The target is a DNA-binding response regulator from Chloroflexota, and the binder is a nanobody, with both chains numbered sequentially as shown.

Target sequence: MTPALNVVIVDDEPTLAVVMRMLILQEWPHAEVSLFTSPDDLQTGLLEVPAESVVLMDRRLGGMDSYSAIAELLGSRPDLRVVMLSASLGPEEVASARAAGAVAAYEKPGGINAWHQLFAAVMSSAVDA

Starting binder sequence: QVQLQESGGGLVQAGGSLRLSCAASGRTSSILAVAWFRQTPGKEREFVAAIVLALDLTLYADSVKGRLTISRGNAKNTVSLQMNVLKPDDTAVYYCAALSIERIRTFEYWGQGTQVTVSS

The two are predicted to dock like this:
Amino acid sequence: MTPALNVVIVDDEPTLAVVMRMLILQEWPHAEVSLFTSPDDLQTGLLEVPAESVVLMDRRLGGMDSYSAIAELLGSRPDLRVVMLSASLGPEEVASARAAGAVAAYEKPGGINAWHQLFAAVMSSAVDA
Amino acid sequence: QVQLQESGGGLVQAGGSLRLSCAASGRTSSILAVAWFRQTPGKEREFVAAIVLALDLTLYADSVKGRLTISRGNAKNTVSLQMNVLKPDDTAVYYCAALSIERIRTFEYWGQGTQVTVSS
Repeated sequence: MTPALNVVIVDDEPTLAVVMRMLILQEWPHAEVSLFTSPDDLQTGLLEVPAESVVLMDRRLGGMDSYSAIAELLGSRPDLRVVMLSASLGPEEVASARAAGAVAAYEKPGGINAWHQLFAAVMSSAVDA
Repeated sequence: QVQLQESGGGLVQAGGSLRLSCAASGRTSSILAVAWFRQTPGKEREFVAAIVLALDLTLYADSVKGRLTISRGNAKNTVSLQMNVLKPDDTAVYYCAALSIERIRTFEYWGQGTQVTVSS
């Protein structure tokens, strides 16, 4: 039985964000998934974000790193579990994400099966309460 | 504004087939993806299948893999869901839904639904 999930995606590339939504729904057909294109866009809908949602936050949003946006989000919504996603990821980026309050950071993969594996890892860490 | 209309539902015996269609009208050029969901009374809607139009990428819930096929329909602005080897557990109201570039946050556009009933 798949547990009920609330997922927020913050990514300024709409085609990828739509694919991510569908891949999550493929594994968790009852999941509620919301897409926002920027941290400012997320703020406009933050009241609609369910408690304890998993937030998949892209590292690069509008030409800026999202670390301060992650910290700001968690300052106002400490119930959220933020996971950072990045096209490229090294130890410095992982450390910065964790310092901002993200529970994990992952590199965006290039194939469907690898995305499923990434989402399985993400959702298993979100269940660790 | 996008309007969606489902068709093709009905009553079928277990092991049978149905083909559902979702016709889109209005501002259809803004549609990024079309998905099928289904719902039984007293339960949350669940994802069934989707097509991401720019990529021609199809995705399926695990419960329907290998039995259902989503594709672009023959008519302009249509998406089809071919349903084979139907089981009583597939009984539900089937909805098509669309994501547009202007309203990407959640699925905003929904059809009225079409009933699929699979008898044992």

Every structure here, and every effect on binding, is computed by a structure prediction model that scores the interface; nothing has been measured.

Trial 1 is F to Y at position 107, near the end of the binder's CDR3 loop. The binder bearing this edit is predicted to engage the target far less tightly than the working design does, so F107 stays. In the working design, F107 rests against the target's R21 and M22. With tyrosine, the model finds no placement it trusts, so the new contacts can't be read. The edit adds only a hydroxyl to the ring, and a likely reason for the loss is that this polar group is poorly accommodated beside greasy M22.

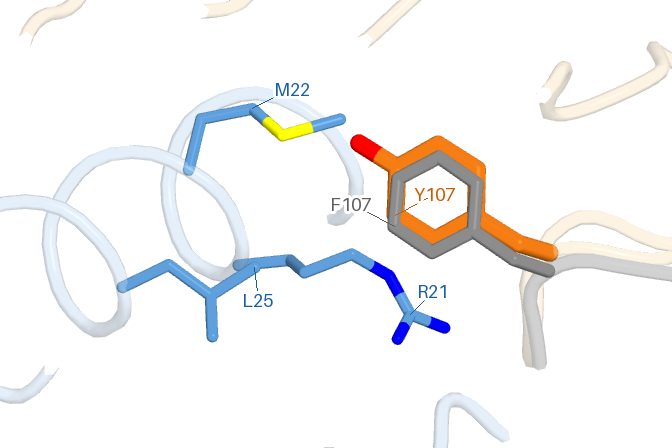
Close-up of F to Y at position 107, laid onto the earlier design's pose, with the old side chain in gray, the new one in orange and target residues R21, M22 and L25 in blue. The close-ups each come from a single predicted structure, whose polar contacts are dashed; the text goes by what most predictions agree on, which may be fewer bonds.

Trial 2 is T to I at position 106, the CDR3 neighbor of F107. If the binder undergoes this edit, its complex with the target is predicted to form much less readily, and the edit is dropped. T106 sits at the edge of the contact, only grazing the target's R21, V33 and S34. The isoleucine version has no reliable predicted pose. Isoleucine trades a polar hydroxyl for a greasier side chain, but T106 makes so little contact to begin with that the size of the drop goes unexplained.

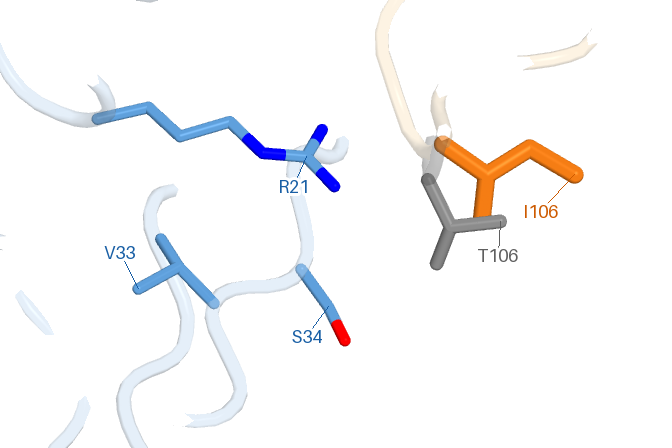
Close-up of T to I at position 106, with target residues R21, V33 and S34.

Trial 3 returns to position 107 in CDR3, this time with F to L. Predicted affinity is decreased relative to the working design, which is kept. The phenylalanine's contacts with the target's R21 and M22 disappear, and leucine makes no lasting ones in their place. Elsewhere, the binder's L32 gains contact with V18, while E46 loses P29, I104 loses V18 and R105 loses a hydrogen bond to T44. Leucine is greasy but smaller and has no ring, so it probably can't fill the space that phenylalanine does.

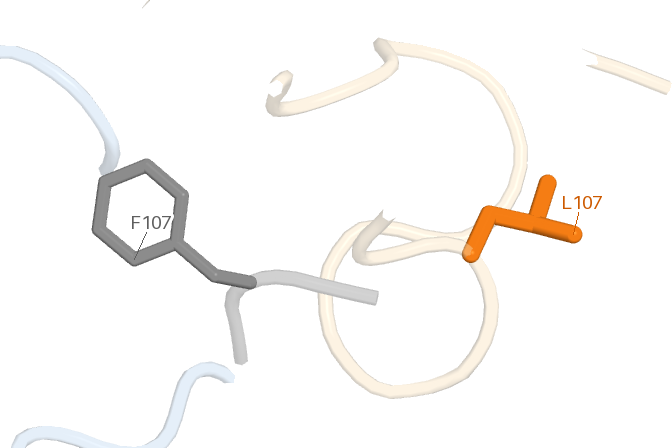
Close-up of F to L at position 107, with the old binder laid onto the new pose and no target residue close enough to be drawn.

Trial 4 is I to V at position 101, also in CDR3. For the binder in complex with the target, this is predicted to be an affinity-reducing change, and I101 stays. Isoleucine nestles against the target's P14, whereas valine makes no steady contact with the target. The binder's E46 also loses its contact with P29. Valine is one carbon shorter, which may be enough to leave P14 out of reach.

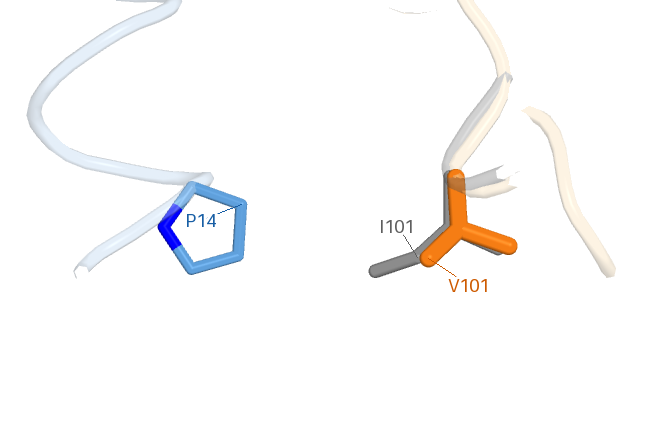
Close-up of I to V at position 101, with target residue P14.

Trial 5 is A to N at position 33, in CDR1. The binder bearing this edit is predicted to engage the target more tightly than the working design does, and N33 is carried forward. The alanine only brushes the target's V18 and M22; the asparagine makes a fuller contact with V18. Around it, the binder's L32 now touches P14 and V18, and F37 reaches L25, though L99 gives up V18 and R21 and I104 gives up P14. The gain may come from asparagine's larger side chain, since no hydrogen bond to the target appears.

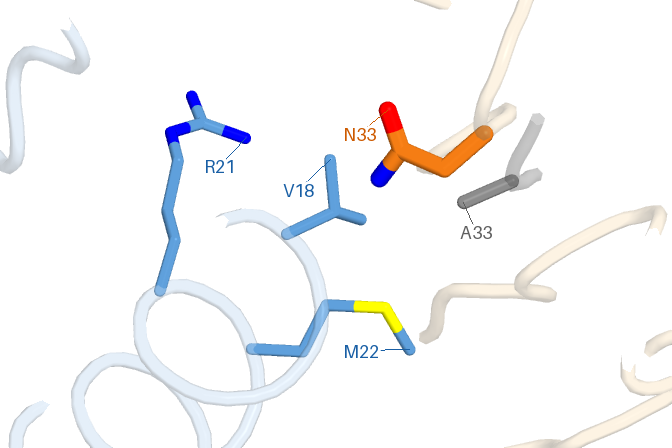
Close-up of A to N at position 33, with target residues V18, R21 and M22.

Trial 6 is L to Y at position 59, in CDR2. If the binder undergoes this edit, its complex with the target is predicted to form much less readily, so L59 stays. Leucine and tyrosine both lie against the target's M22 and L23, so the direct contacts look alike. The differences are elsewhere: R105 gains a salt bridge with D41, but L32 loses P14, F37 loses L25 and L57 loses V19. The bulkier, more polar tyrosine may disturb its surroundings at the cost of those greasy contacts.

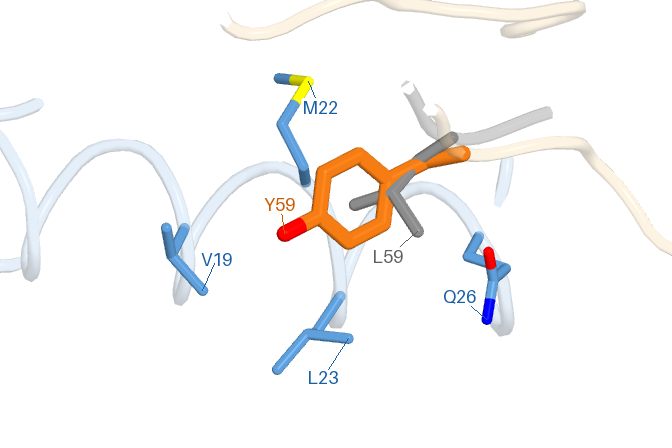
Close-up of L to Y at position 59, with target residues V19, M22, L23 and Q26.

Trial 7 is V to I at position 52, again in CDR2. Predicted affinity is decreased relative to the working design, and V52 is retained. Valine touches the target's V18 and V19; isoleucine keeps both and adds M22. R105 also gains contact with F36, but L57 loses V19 and I101 loses T37. One more carbon buys a local contact, yet it may crowd the neighboring side chains.

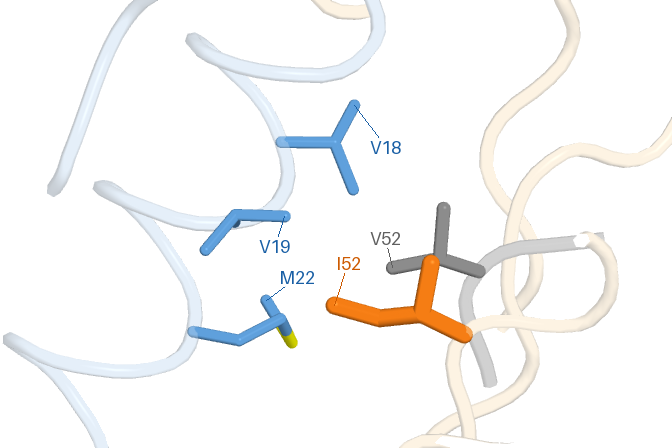
Close-up of V to I at position 52, with target residues V18, V19 and M22.

Trial 8 is L to F at position 32, in CDR1. For the binder in complex with the target, this is predicted to be a strongly affinity-reducing change, and L32 remains. Leucine sits against the target's P14 and V18. The phenylalanine version has no dependable pose, so there are no new contacts to compare. Both residues are greasy, which points to size or shape: the broad ring may not fit where leucine does.

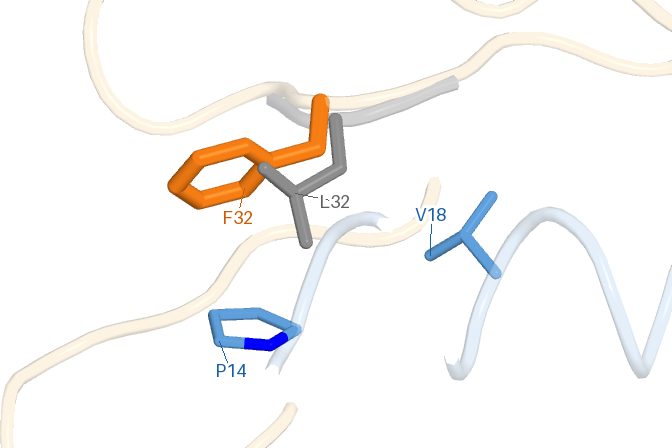
Close-up of L to F at position 32, laid onto the earlier design's pose, with target residues P14 and V18.

Trial 9 is I to L at position 104, in CDR3. The binder bearing this edit is predicted to engage the target far less tightly than the working design does, so I104 stays. In the working design, I104 touches the target's S38 and its backbone hydrogen-bonds to the same residue. Leucine gives up both and leans on L35 instead. R105 gains a backbone hydrogen bond with L35, contact with F36 and a salt bridge with D41, but L32 loses P14, F37 loses L25 and I101 loses T37. Leucine matches isoleucine in size and greasiness, so the difference in branching may be what shifts the loop.

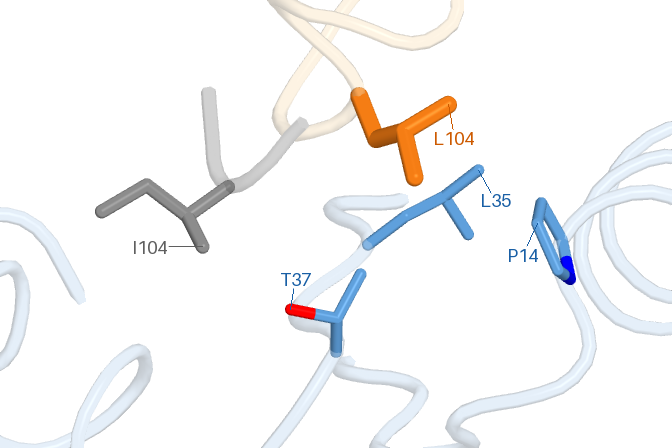
Close-up of I to L at position 104, with the old binder laid onto the new pose and target residues P14, L35 and T37.

Trial 10 makes two edits together: L to T at position 32 in CDR1 and I to Y at position 104 in CDR3. With both in place, the complex is predicted to form much less readily, and neither is kept. The originals are L32, against the target's P14 and V18, and I104, at S38. Neither replacement has a trustworthy pose. Threonine is smaller and more polar than leucine, and tyrosine is much bulkier than isoleucine; either could be to blame, and the pair can't be separated here.

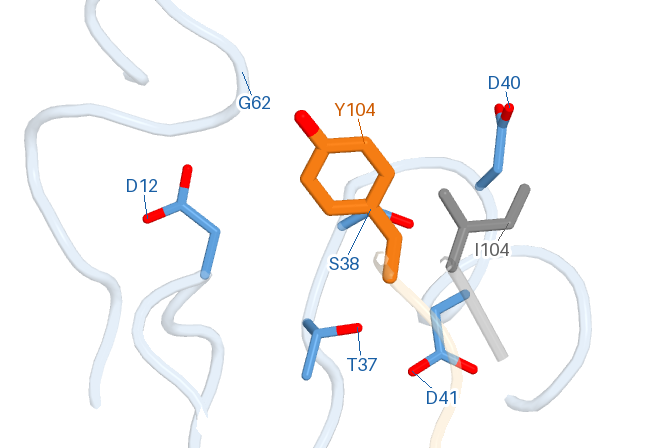
Close-up of I to Y at position 104, laid onto the earlier design's pose, with target residues D12, T37, S38, D40, D41 and G62.

Trial 11 is I to L at position 101, in CDR3. Predicted affinity is greatly decreased relative to the working design, which still holds I101. The isoleucine lies against the target's P14 and T37, while the leucine version yields no pose worth trusting. The two side chains have the same size and greasiness, so only their shape differs, and the contacts don't show why that should matter so much.

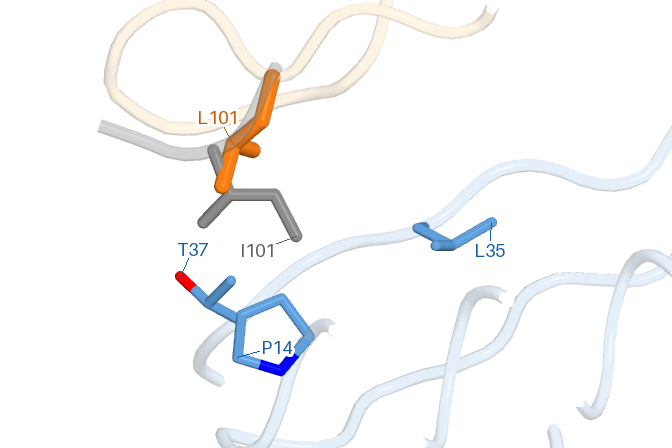
Close-up of I to L at position 101, with target residues P14, L35 and T37.

Trial 12 pairs two CDR2 edits, A to I at position 50 and L to D at position 59. For the binder in complex with the target, the pair is predicted to be a strongly affinity-reducing change, and both are dropped. A50 rests on the target's M22, and L59 on M22 and L23. Neither replacement can be placed with confidence. Aspartate puts a negative charge where leucine met greasy residues, a plausible cause of trouble, but the added bulk at position 50 may contribute too.

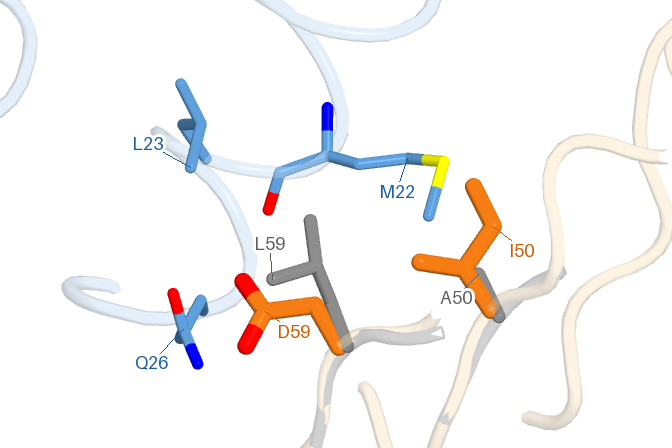
Close-up of L to D at position 59 and A to I at position 50, laid onto the earlier design's pose, with target residues M22, L23 and Q26.

Trial 13 is T to Y at position 106, in CDR3. The binder bearing this edit is predicted to engage the target more tightly than the working design does, and Y106 is carried forward. Threonine touches the target's L35 and hydrogen-bonds to L35 and D41. Tyrosine gives up those bonds, but its side chain hydrogen-bonds to the backbone of D11 and covers P14, L35, F36 and T37. Nearby, R105 gains a salt bridge with D41, L99 touches V18 and I104's backbone bonds to T37, while I101 loses T37. The large aromatic ring, offering much more contact surface, probably helps.

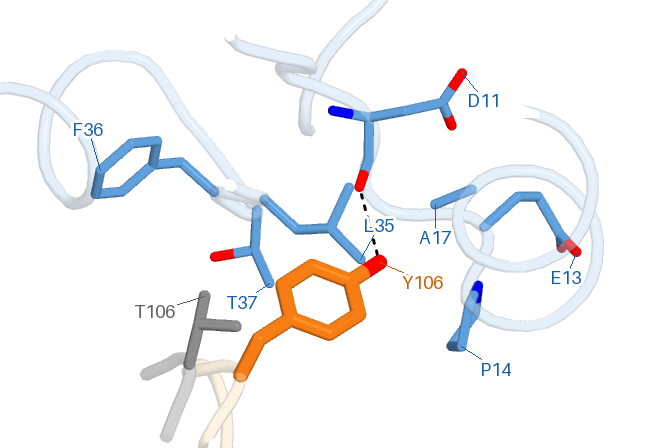
Close-up of T to Y at position 106, with target residues D11, E13, P14, A17, L35, F36 and T37.

Trial 14 makes two CDR3 edits together, I to Y at position 101 and Y to I at position 106. With both, the complex is predicted to form more readily, and the pair is carried forward. Y101 keeps isoleucine's contact with the target's P14. I106 still touches P14, L35 and T37, but loses F36 and the hydrogen bond to D11. Elsewhere, F47 reaches M22, L99 reaches R21 and R105 packs against D41, while V52 loses V18 and L99 loses L35. An aromatic ring beside a proline is often favorable, but the benefit belongs to the pair, not to either edit alone.

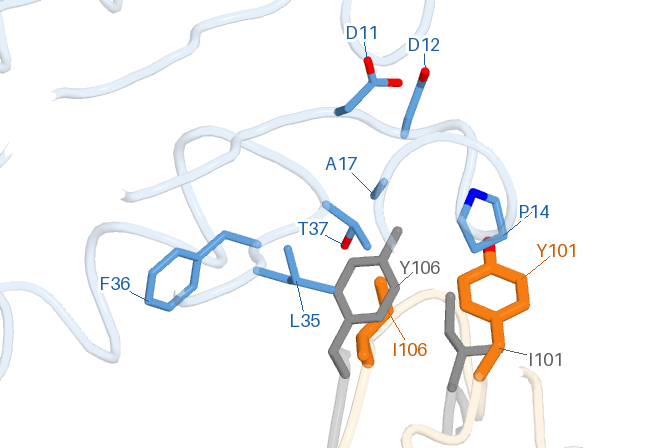
Close-up of Y to I at position 106 and I to Y at position 101, with target residues D11, D12, P14, A17, L35, F36 and T37.

Trial 15 is L to W at position 99, in CDR3. Predicted affinity is greatly decreased relative to the working design, so L99 stays. Leucine touches the target's V18 and R21; tryptophan holds on to R21 only. V52 gains M22 and L59 gains Q26, but F47 loses M22 and E108 loses its salt bridge with R21. Tryptophan is far larger than leucine, and its bulk may be what upsets the contacts around R21.

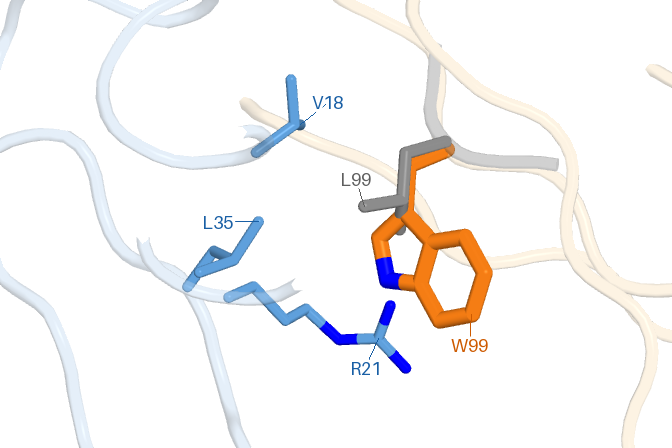
Close-up of L to W at position 99, with target residues V18, R21 and L35.

Trial 16 is A to F at position 50, in CDR2. For the binder in complex with the target, this is predicted to be a strongly affinity-reducing change, and A50 is kept. Alanine and phenylalanine both touch the target's M22. With phenylalanine, V52 and L57 also reach M22 and L59 reaches Q26, but F47 loses M22, L55 loses T15 and L57 loses V19. The large ring likely pushes its neighbors out of place.

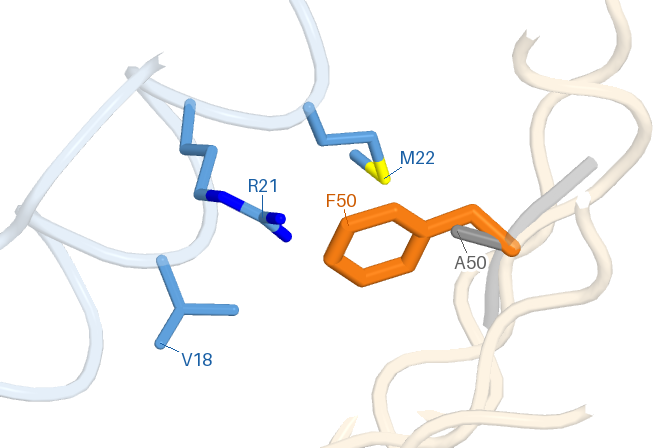
Close-up of A to F at position 50, with target residues V18, R21 and M22.

The best design overall is therefore the one from trial 14, carrying N33, Y101 and I106, and it is predicted to bind far better than the starting nanobody.

Final binder sequence: QVQLQESGGGLVQAGGSLRLSCAASGRTSSILNVAWFRQTPGKEREFVAAIVLALDLTLYADSVKGRLTISRGNAKNTVSLQMNVLKPDDTAVYYCAALSYERIRIFEYWGQGTQVTVSS

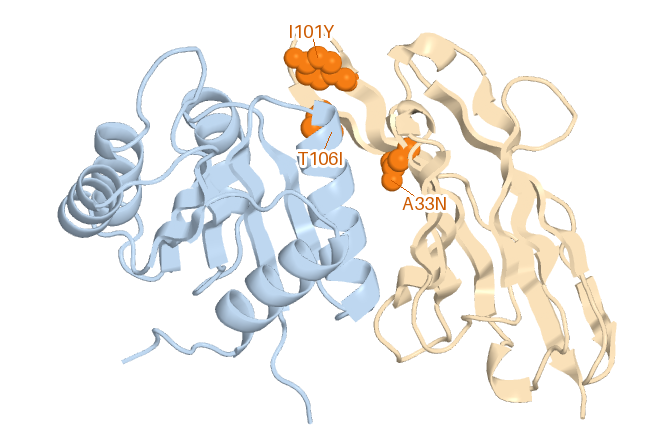
The whole final complex, with the target in pale blue, the binder in pale orange and the side chains that differ from the start as orange spheres.

What this target wants, as far as the predictions go, is a closely fitted greasy surface with a few charges at its edge. The binder's L32, L59 and L99 cover P14, V18, M22, L23 and the side of R21. The predictions favor leucine at all three, with bulkier aromatics faring much worse at each. Position 50, over M22, favors small alanine, and position 52 favors valine over isoleucine. F107 does better than either tyrosine or leucine, and position 33 favors asparagine over alanine.

The CDR3 tip depends more on context. Isoleucine at position 106 does badly in the starting design but belongs to the best one, where Y101 is beside it, so these two positions are best chosen together. At position 104, isoleucine is favored over leucine; tyrosine was tried only alongside another edit. Charge suits the rim, where R105 pairs with the target's D41 and E108 with R21, though neither binder residue was itself varied. The binder's D62 lies near the target's E27, a like-charge pairing that remains untested. The main things to avoid are extra bulk in the packed center and, more tentatively, a charge facing M22 and L23.